# Antibody Fv design against a DUF4286 domain

An arginine on a helix, beside a tryptophan and flanked by acidic residues, was the landmark of this site. The target was a DUF4286 domain-containing protein from Planctomycetota, possibly a single domain of it. All structures and binding changes came from a computational model assessing predicted interfaces, and none was measured.

Target: MGIDGLHLDPGDDRHRNTKCRIRRLMTYRYTVRAFFEHEGVADEWVRWLQEGHCREVLDGGARSAEILEIEDVENGFEVRYDFPDKAGFERYERTHAPSLREEGLARFPTERGITYERACGCVIHVEG

Starting Fv: VH: QVQLVESGGGVVQPGRSLRLSCAASGFTFSSYNMHWVRQTPDRGLEWVAIISVVRDRQFYADSVKGRFTISRDNYKNTLYLQMNSLRAEDTAVYFCAREPFDKSSPGYIDYWGQGTLVTVSS VL: DIQMTQSPSTLSASVGDRVTITCRASQSISNYLAWYQQKPGKAPKLLIYKASTLHTGVPSRFSGSGSGTEFTLTISGLQPDDFVTYYCLQNFNGRTFGQGTKVEIK

Predicted structure:
């Protein structure tokens, strides 16, 4: 059972696939980690996120963007984007991500001493 | 209009300290990365230091690391360079320079002050 | 560290000439290169950034080209005010200036 487009409308197919329906409605998190050989380049990357790129991802459908500096890792940073659901992330991937990725890689190619790691998934529990 | 005005240069003996200031006006000072760059007739231009708007992070050329400190006061629109343990090779004209943010372009220095002369000699 | 080698160190030319100045980087720097002009006793002025983009207000006789490791500044039709010193700057990692090119009247 993969991703699907279960409806939550009243009176719709109410029990067709509870697991897919839950995943469809869950916050979907896209995470980018970046590790820098050069601290000045890391600083540029963080500024670039703060001064425009995070906003563009929000314009593409993300609800929030958070930047953190990773403890005990020299020049390691993480940005987290939460989307309302997986369908929202998939729309972002089709409509916004290609141009944003091109701009980002042109500005911050791996030749500047950068290693990228990406992950995505459903947020299956929030405590608080 | 944009203005950057350096001051505090002068003649000092080796091993002494000097503090340079750069008064900024005509732009939103706190939104720009700020640099010090120095110049001598025989060695040309040499980048010295940057202070970033990202949590006021500071980066230095190897030649001055541990001796010079860049800082800023966003309320006074003033950039500083504290120069300690001065050496003869630090003799130069010191320029204050600004770097605008452009999301689509690498950072570049787009405006320079007039410079202030620092002479380190016995 | 990225080194920038600028050539020639000195160039003799006449008003109206077309001249080229070259910068070579010790490693690829993509298009992260700027050109500056400096008149005696004055601060440098930005001419070109991103290797080929003309800064606002700079005359069209100035042009830049190149990417990777080799870059040129071309001045077409030298004017009297152009007989000054030119510097390149890389900003790919850190900041490194070339050693400068003085353009002198023949």
């Amino acid at each position: 059972m993969g991703i699907d487009g279960l409806h939550l409308d009243p009176g719709d197919d109410r029990h067709r696939n509870t697991k897919c329906r839950i995943r469809r409605l869950m916050t979907y998190r896209y995470t980018v980690r970046a590790f820098f050989e050069h601290e000045g380049v890391a600083d540029e990357w963080v500024r670039w996120l703060q001064e425009g790129h995070c906003r563009e991802v929000l314009d593409g459908g993300a609800r929030s963007a958070e930047i953190l500096e990773i403890e005990d890792v020299e020049n390691g940073f993480e940005v987290r984007y939460d989307f309302p659901d997986k369908a929202g992330f998939e729309r972002y991937e089709r409509t916004h991500a290609p141009s944003l990725r091109e701009e980002g890689l042109a500005r911050f190619p791996t030749e500047r001493g950068i290693t990228y790691e990406r992950a995505c998934g459903c947020v299956i529990h929030v405590e608080g | 209009q944009v203005q950057l005005v350096e001051s505090g240069g002068g003649v000092v003996q080796p091993g002494r300290s000097l503090r340079l200031s750069c008064a900024a006006s005509g732009f939103t000072f706190s939104s720009y990365n700020m640099h010090w760059v120095r110049q001598t007739p025989d060695r040309g231009l040499e980048w010295v230091a940057i202070i970033s708007v990202v949590r006021d992070r500071q980066f230095y050329a190897d030649s001055v690391k541990g001796r010079f400190t860049i800082s800023r006061d966003n309320y006074k629109n003033t950039l500083y360079l504290q120069m300690n343990s001065l050496r003869a090779e630090d003799t130069a004209v010191y320029f204050c320079a600004r770097e605008p943010f452009d999301k689509s372009s690498p950072g570049y220095i787009d405006y320079w002050g007039q410079g202030t002369l620092v002479t380190v000699s016995s | 560290d990225i080194q920038m080698t600028q050539s020639p160190s000195t160039l003799s030319a006449s008003v109206g000439d077309r001249v080229t100045i070259t910068c070579r980087a010790s490693q690829s720097i993509s298009n992260y290169l700027a050109w500056y002009q400096q008149k005696p006793g004055k601060a440098p002025k930005l001419l070109i950034y991103k290797a080929s983009t003309l800064h606002t207000g700079v005359p069209s006789r100035f042009s830049g080209s190149g990417s990777g490791t080799e870059f040129t500044l071309t001045i077409s039709g030298l004017q009297p005010d152009d007989f000054v010193t030119y510097y390149c700057l890389q900003n790919f990692n850190g900041r490194t200036f070339g050693q400068g090119t003085k353009v002198e009247i023949k």

Antibody residues are marked VH or VL and numbered sequentially along each chain, while unmarked residues belong to the target. Each mutant was made from, and compared with, the best design so far, called the parent sequence.

## 1. VH S31K and V54I

VH S31K with VH V54I scored level with the parent sequence. VH position 31, in CDR-H1, hydrogen-bonded to Arg47 through the backbone, which lysine preserved. In CDR-H2, the larger isoleucine lay against Asp43, Val46 and Arg47 just as valine had. Neither mutation was kept.

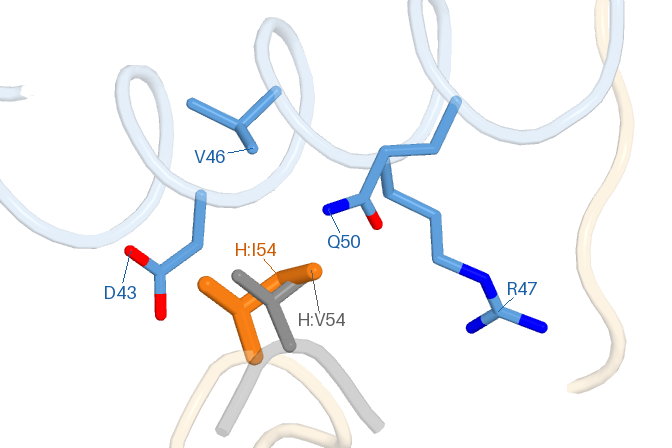
VH V54I near Asp43, Val46, Arg47 and Gln50, with the old side chain gray, the new one orange and target residues blue. Throughout, dashed lines are the polar contacts of just the one model drawn; the description keeps to bonds found in a majority of the models.

## 2. VH F101M and G107E

VH F101M with VH G107E, both in CDR-H3, was computed to be strongly unfavorable. VH Phe101 had rested against Arg47, Trp48 and Glu51, while VH Gly107 only grazed Arg107. The mutant could not be placed reliably, so losing the flat ring and crowding the loop with glutamate both remained possible causes.

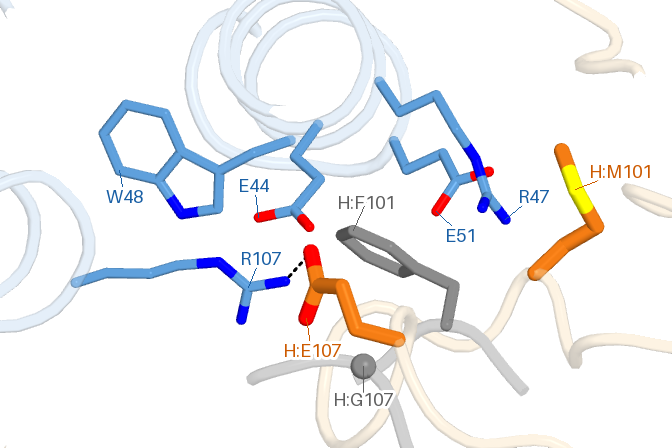
VH F101M and G107E with Glu44, Arg47, Trp48, Glu51 and Arg107.

## 3. VH S31Q and S105E

Combining VH S31Q and VH S105E was expected to hurt binding badly. The serines had made backbone hydrogen bonds to Arg47 and Arg107, respectively. Glutamate might seem a natural partner for Arg107, but no trustworthy complex emerged to show what either new side chain did.

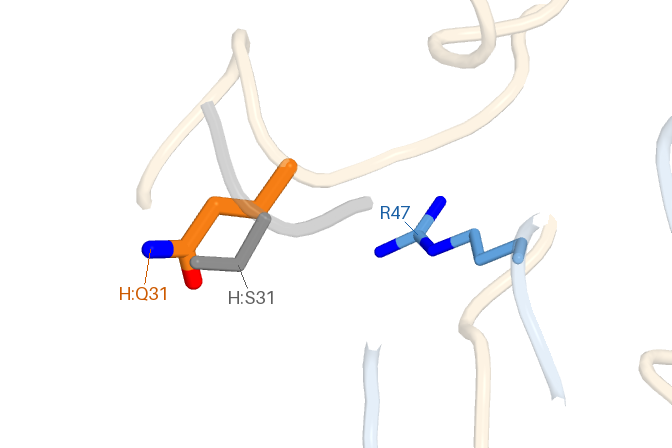
VH S31Q beside Arg47.

## 4. VH S31K and K103P

The VH S31K and VH K103P mutant underperformed in silico. VH Lys31 retained the bond to Arg47. VH Lys103 in CDR-H3 had lain along Trp48 and Gly52, made a backbone hydrogen bond with Trp48, and formed salt bridges with Glu56 and Glu103. Proline, lacking both charge and a backbone NH, exchanged all this for a backbone bond to Arg107, which probably explained the decline.

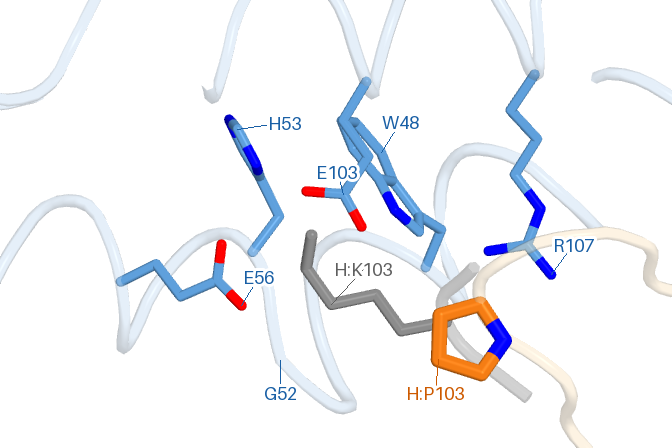
VH K103P with Trp48, Gly52, His53, Glu56, Glu103 and Arg107.

## 5. VH S105R and VL Y32W

VH S105R with VL Y32W scored far below the parent sequence. VL Tyr32, in CDR-L1, had hydrogen-bonded to the backbone of Ala106 and Arg107 and leaned on Arg112. The mutant had no dependable binding mode. Tryptophan may have been too large, or the new arginine may have repelled Arg107.

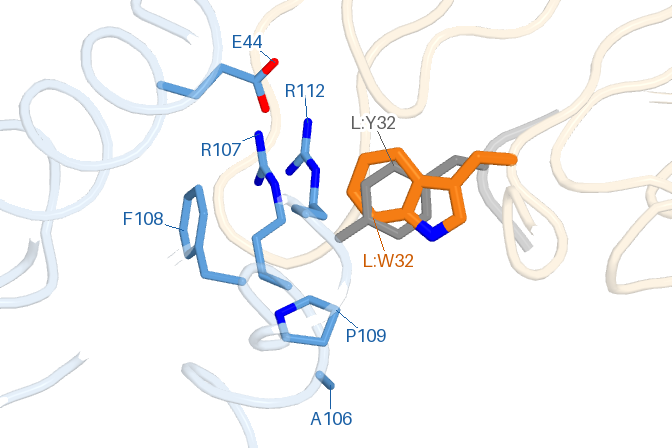
VL Y32W with Ala106, Arg107, Pro109 and Arg112.

## 6. VH R57Y and S105T

Pairing VH R57Y with VH S105T was computed to be highly unfavorable. Tyrosine removed the CDR-H2 charge that had paired with Glu39 and Glu69, and threonine added a branch where serine's backbone had bonded to Arg107. The complex became too uncertain to apportion blame.

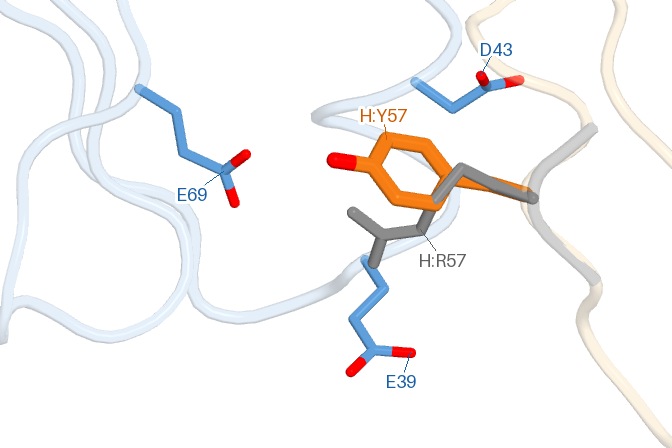
VH R57Y near Glu39, Asp43 and Glu69.

## 7. VH S52T

VH S52T was expected to leave binding essentially unchanged. Threonine preserved this CDR-H2 position's hydrogen bond to Asp43 and also pressed against that residue. The extra methyl group seemed tolerated without benefit, and serine stayed.

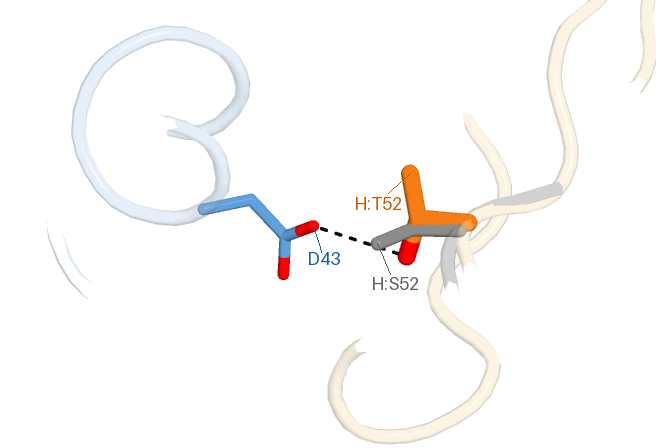
VH S52T beside Asp43.

## 8. VH S31K and F59H

VH S31K with VH F59H outperformed the parent sequence in silico. VH Phe59 in CDR-H2 had covered Glu39, Gly40 and Asp43. Histidine stayed against the first two and added hydrogen bonds to Glu39 and Asp43, plausibly suiting the acidic patch, while VH Lys31 kept its backbone bond to Arg47. Salt bridges from VH Arg57 to Glu39 and VL Arg95 to Glu44 disappeared. Both mutations were carried forward, their separate shares unresolved.

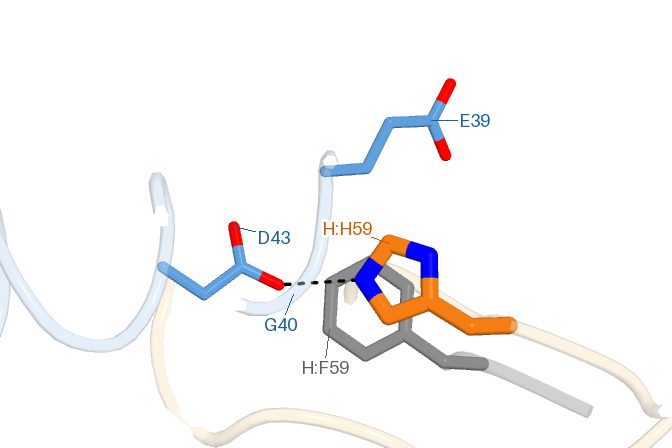
VH F59H with Glu39, Gly40 and Asp43.

## 9. VL Y32F

VL Y32F was computed to be favorable. Removing the hydroxyl ended the hydrogen bonds to the Ala106 and Arg107 backbone, but the ring now lay against Arg107 as well as Arg112. Packing against these long side chains apparently mattered more than the polar contacts. The mutation joined the parent sequence.

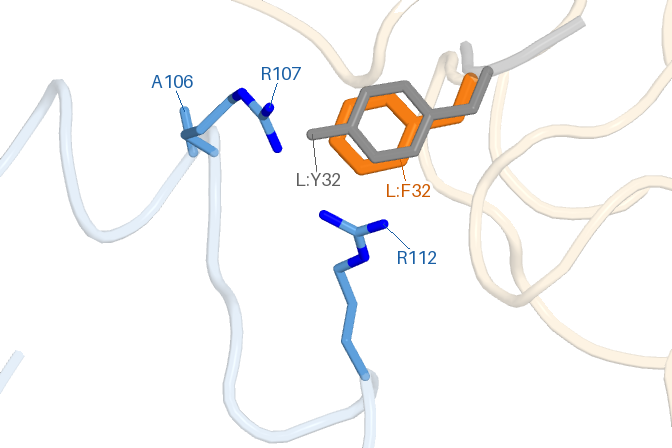
VL Y32F with Ala106, Arg107 and Arg112.

## 10. VH F101Q

On its own, VH F101Q underperformed severely in silico. Glutamine made no lasting contact where phenylalanine had met Arg47, Trp48 and Glu51. The backbone bonds from VH Lys103 to Trp48 and VH Ser105 to Arg107 also vanished, and a new salt bridge from VH Glu99 to Arg47 did not compensate. The ring seemed to seat the whole loop.

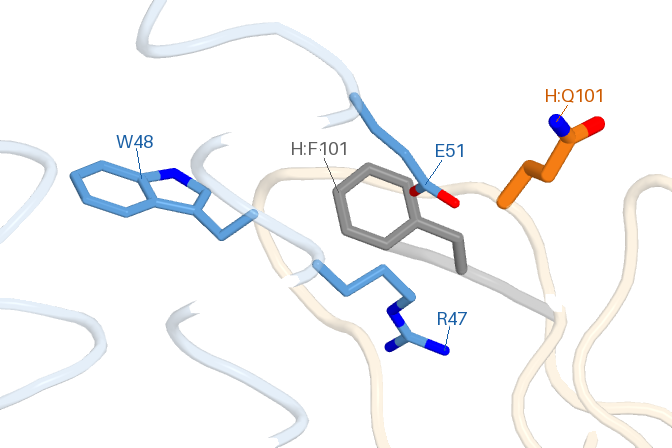
VH F101Q with Arg47, Trp48 and Glu51.

## 11. VH H59F

The reversion VH H59F scored about even with the parent sequence. Phenylalanine gave up the hydrogen bonds to Glu39 and Asp43 and again covered both, along with Gly40. Either ring evidently served in this background, which cautioned against crediting histidine alone for mutant 8. Histidine was retained.

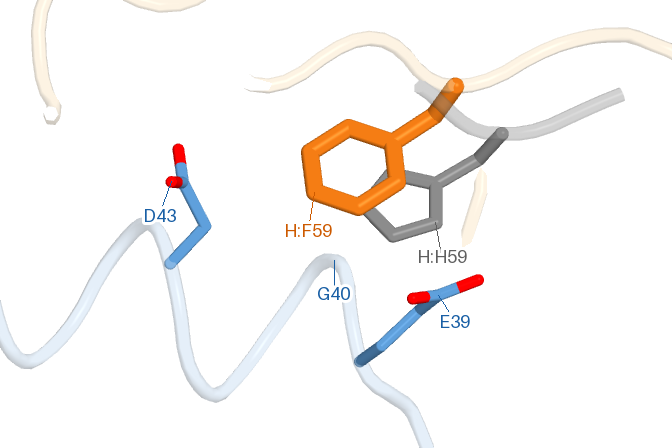
VH H59F with Glu39, Gly40 and Asp43.

## 12. VH S104Q

VH S104Q was computed to be neutral. This CDR-H3 serine had only brushed Arg107, and glutamine found no consistent partner. The position appeared peripheral, and the mutation was dropped.

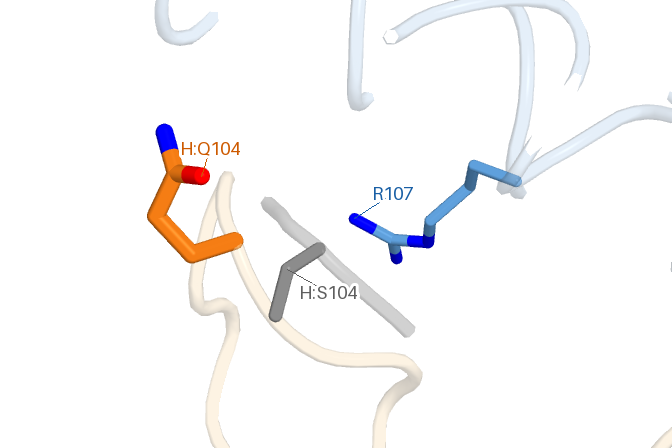
VH S104Q near Arg107.

## 13. VL F32Y and F92R

Together, VL F32Y and VL F92R were expected to hurt binding severely, and gave no reliable complex. VL Phe32 had touched Arg107 and Arg112, while VL Phe92 in CDR-L3 had covered Pro109, Glu111 and Arg112, with a backbone bond to the last. Since VL Tyr32 had supported a complex earlier, the likelier culprit was trading the other ring for a positive charge beside Arg112.

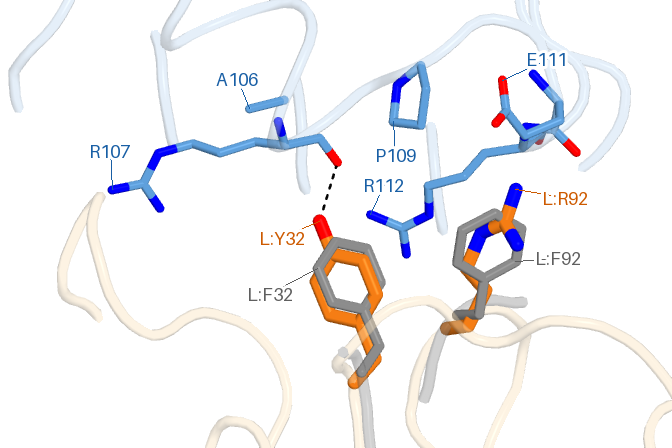
VL F92R and F32Y with Ala106, Arg107, Pro109, Glu111 and Arg112.

## 14. VL N91Q and F92K

The VL N91Q and VL F92K mutant scored far below the parent sequence. VL Asn91 had made only glancing contact with Arg112, whereas lysine displaced the ring spanning Pro109, Glu111 and Arg112. Again the Fv could not be positioned convincingly. This fitted a need for the ring, although glutamine may have contributed.

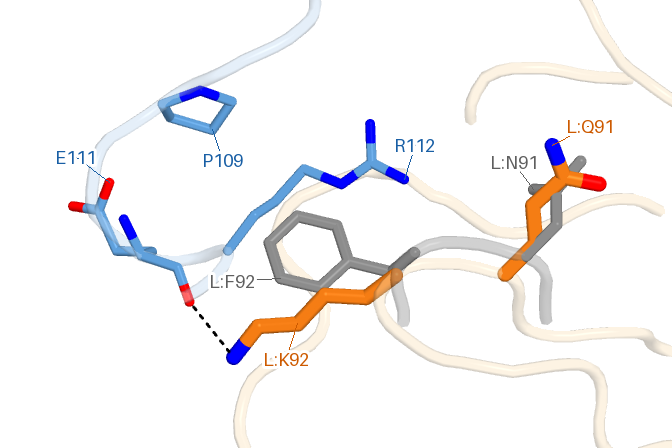
VL F92K and N91Q with Pro109, Glu111 and Arg112.

## 15. VH R55P and F101T

VH R55P with VH F101T proved very unfavorable in the calculations. The CDR-H2 salt bridge from VH Arg55 to Glu69 was lost, as was the ring against Arg47, Trp48 and Glu51, and neither replacement held a contact. The Fv shifted, taking VH Lys31 and VH Val53 off Arg47. Ring loss could have sufficed, given mutant 10, but proline might also have distorted its loop.

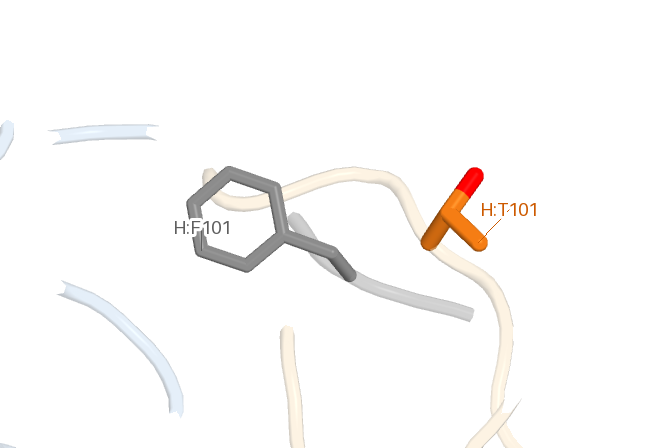
VH F101T, with the old binder laid onto the new pose and no target residue close enough to draw.

## 16. VH R57H and S105Y

In silico, VH R57H with VH S105Y underperformed. VH Arg57 had by now formed salt bridges with Asp43 and Glu69 and a hydrogen bond with Asn75. The shorter histidine reached only Asp43, touching and hydrogen-bonding to it. Tyrosine lost the serine's backbone bond to Arg107 and scarcely met that residue. Either loss could have mattered.

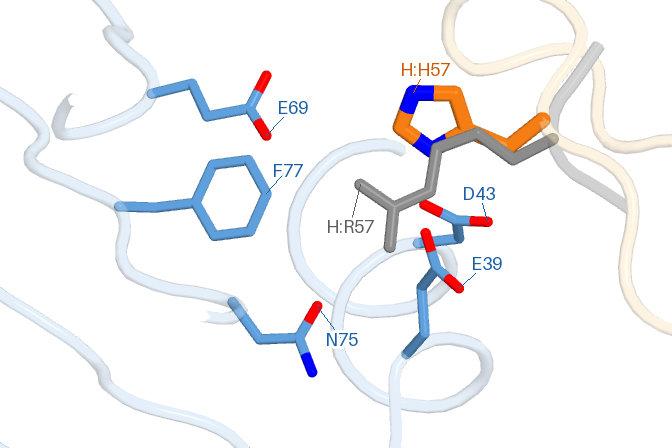
VH R57H with Glu39, Asp43, Glu69, Asn75 and Phe77.

## 17. VH R57Y and VL N93V

VH R57Y with VL N93V scored above the parent sequence. Tyrosine gave up arginine's links to Glu69 and Asn75 but spread across Glu39, Gly40 and Asp43, hydrogen-bonding to the Gly40 backbone. Glycine's lack of a side chain probably let the ring approach closely. In CDR-L3, valine kept asparagine's contact with His38 and added Arg112.

Both mutations were kept, and neither could be credited alone. The result cast suspicion on VH S105T in mutant 6, although the background had also changed.

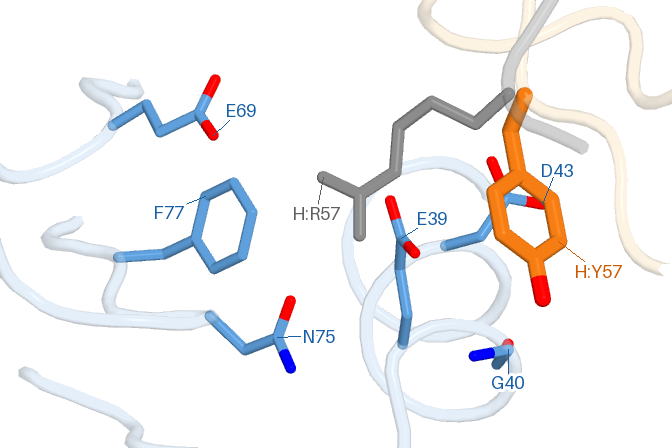
VH R57Y with Glu39, Gly40, Asp43, Glu69, Asn75 and Phe77.

## What the predictions favored

Mutant 17 was the best design overall, carrying VH S31K, R57Y and F59H and VL Y32F and N93V. It scored far above the starting Fv, with a confidently predicted interface.

Final Fv: VH: QVQLVESGGGVVQPGRSLRLSCAASGFTFSKYNMHWVRQTPDRGLEWVAIISVVRDYQHYADSVKGRFTISRDNYKNTLYLQMNSLRAEDTAVYFCAREPFDKSSPGYIDYWGQGTLVTVSS VL: DIQMTQSPSTLSASVGDRVTITCRASQSISNFLAWYQQKPGKAPKLLIYKASTLHTGVPSRFSGSGSGTEFTLTISGLQPDDFVTYYCLQNFVGRTFGQGTKVEIK

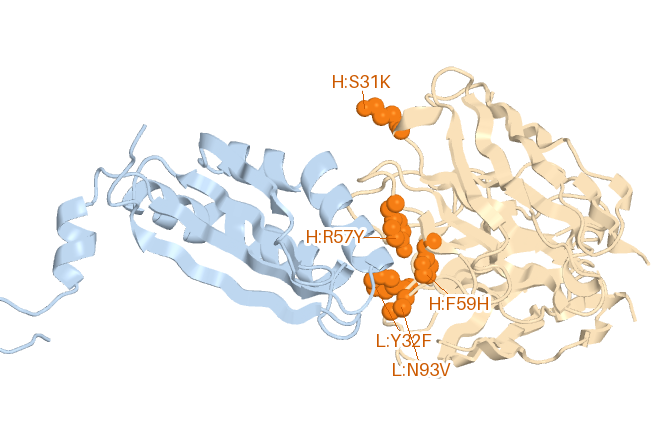
The final complex, with the target pale blue, the binder pale orange and side chains differing from the start as orange spheres.

The predictions favored aromatic rings against the target's long, charged side chains: VH Phe101 at Arg47 and Trp48, VL Phe32 at Arg107 and Arg112, and VL Phe92 across Pro109, Glu111 and Arg112. Single mutations supported the first two directly. VH Lys103 supplied both length along Trp48 and positive charge for Glu56 and Glu103.

At the acidic end of the helix, the model accepted a small hydroxyl residue at VH 52 and either histidine or phenylalanine at VH 59, though VH His59 was not among the final contacts. It favored VH Tyr57 over Gly40 in combination with VL Val93 beside His38 and Arg112.

The changes to avoid, by these predictions, were removing the VH 101 ring and, on evidence from paired mutations only, putting proline at VH 103, a positive charge at VL 92, or anything larger than serine at VH 105.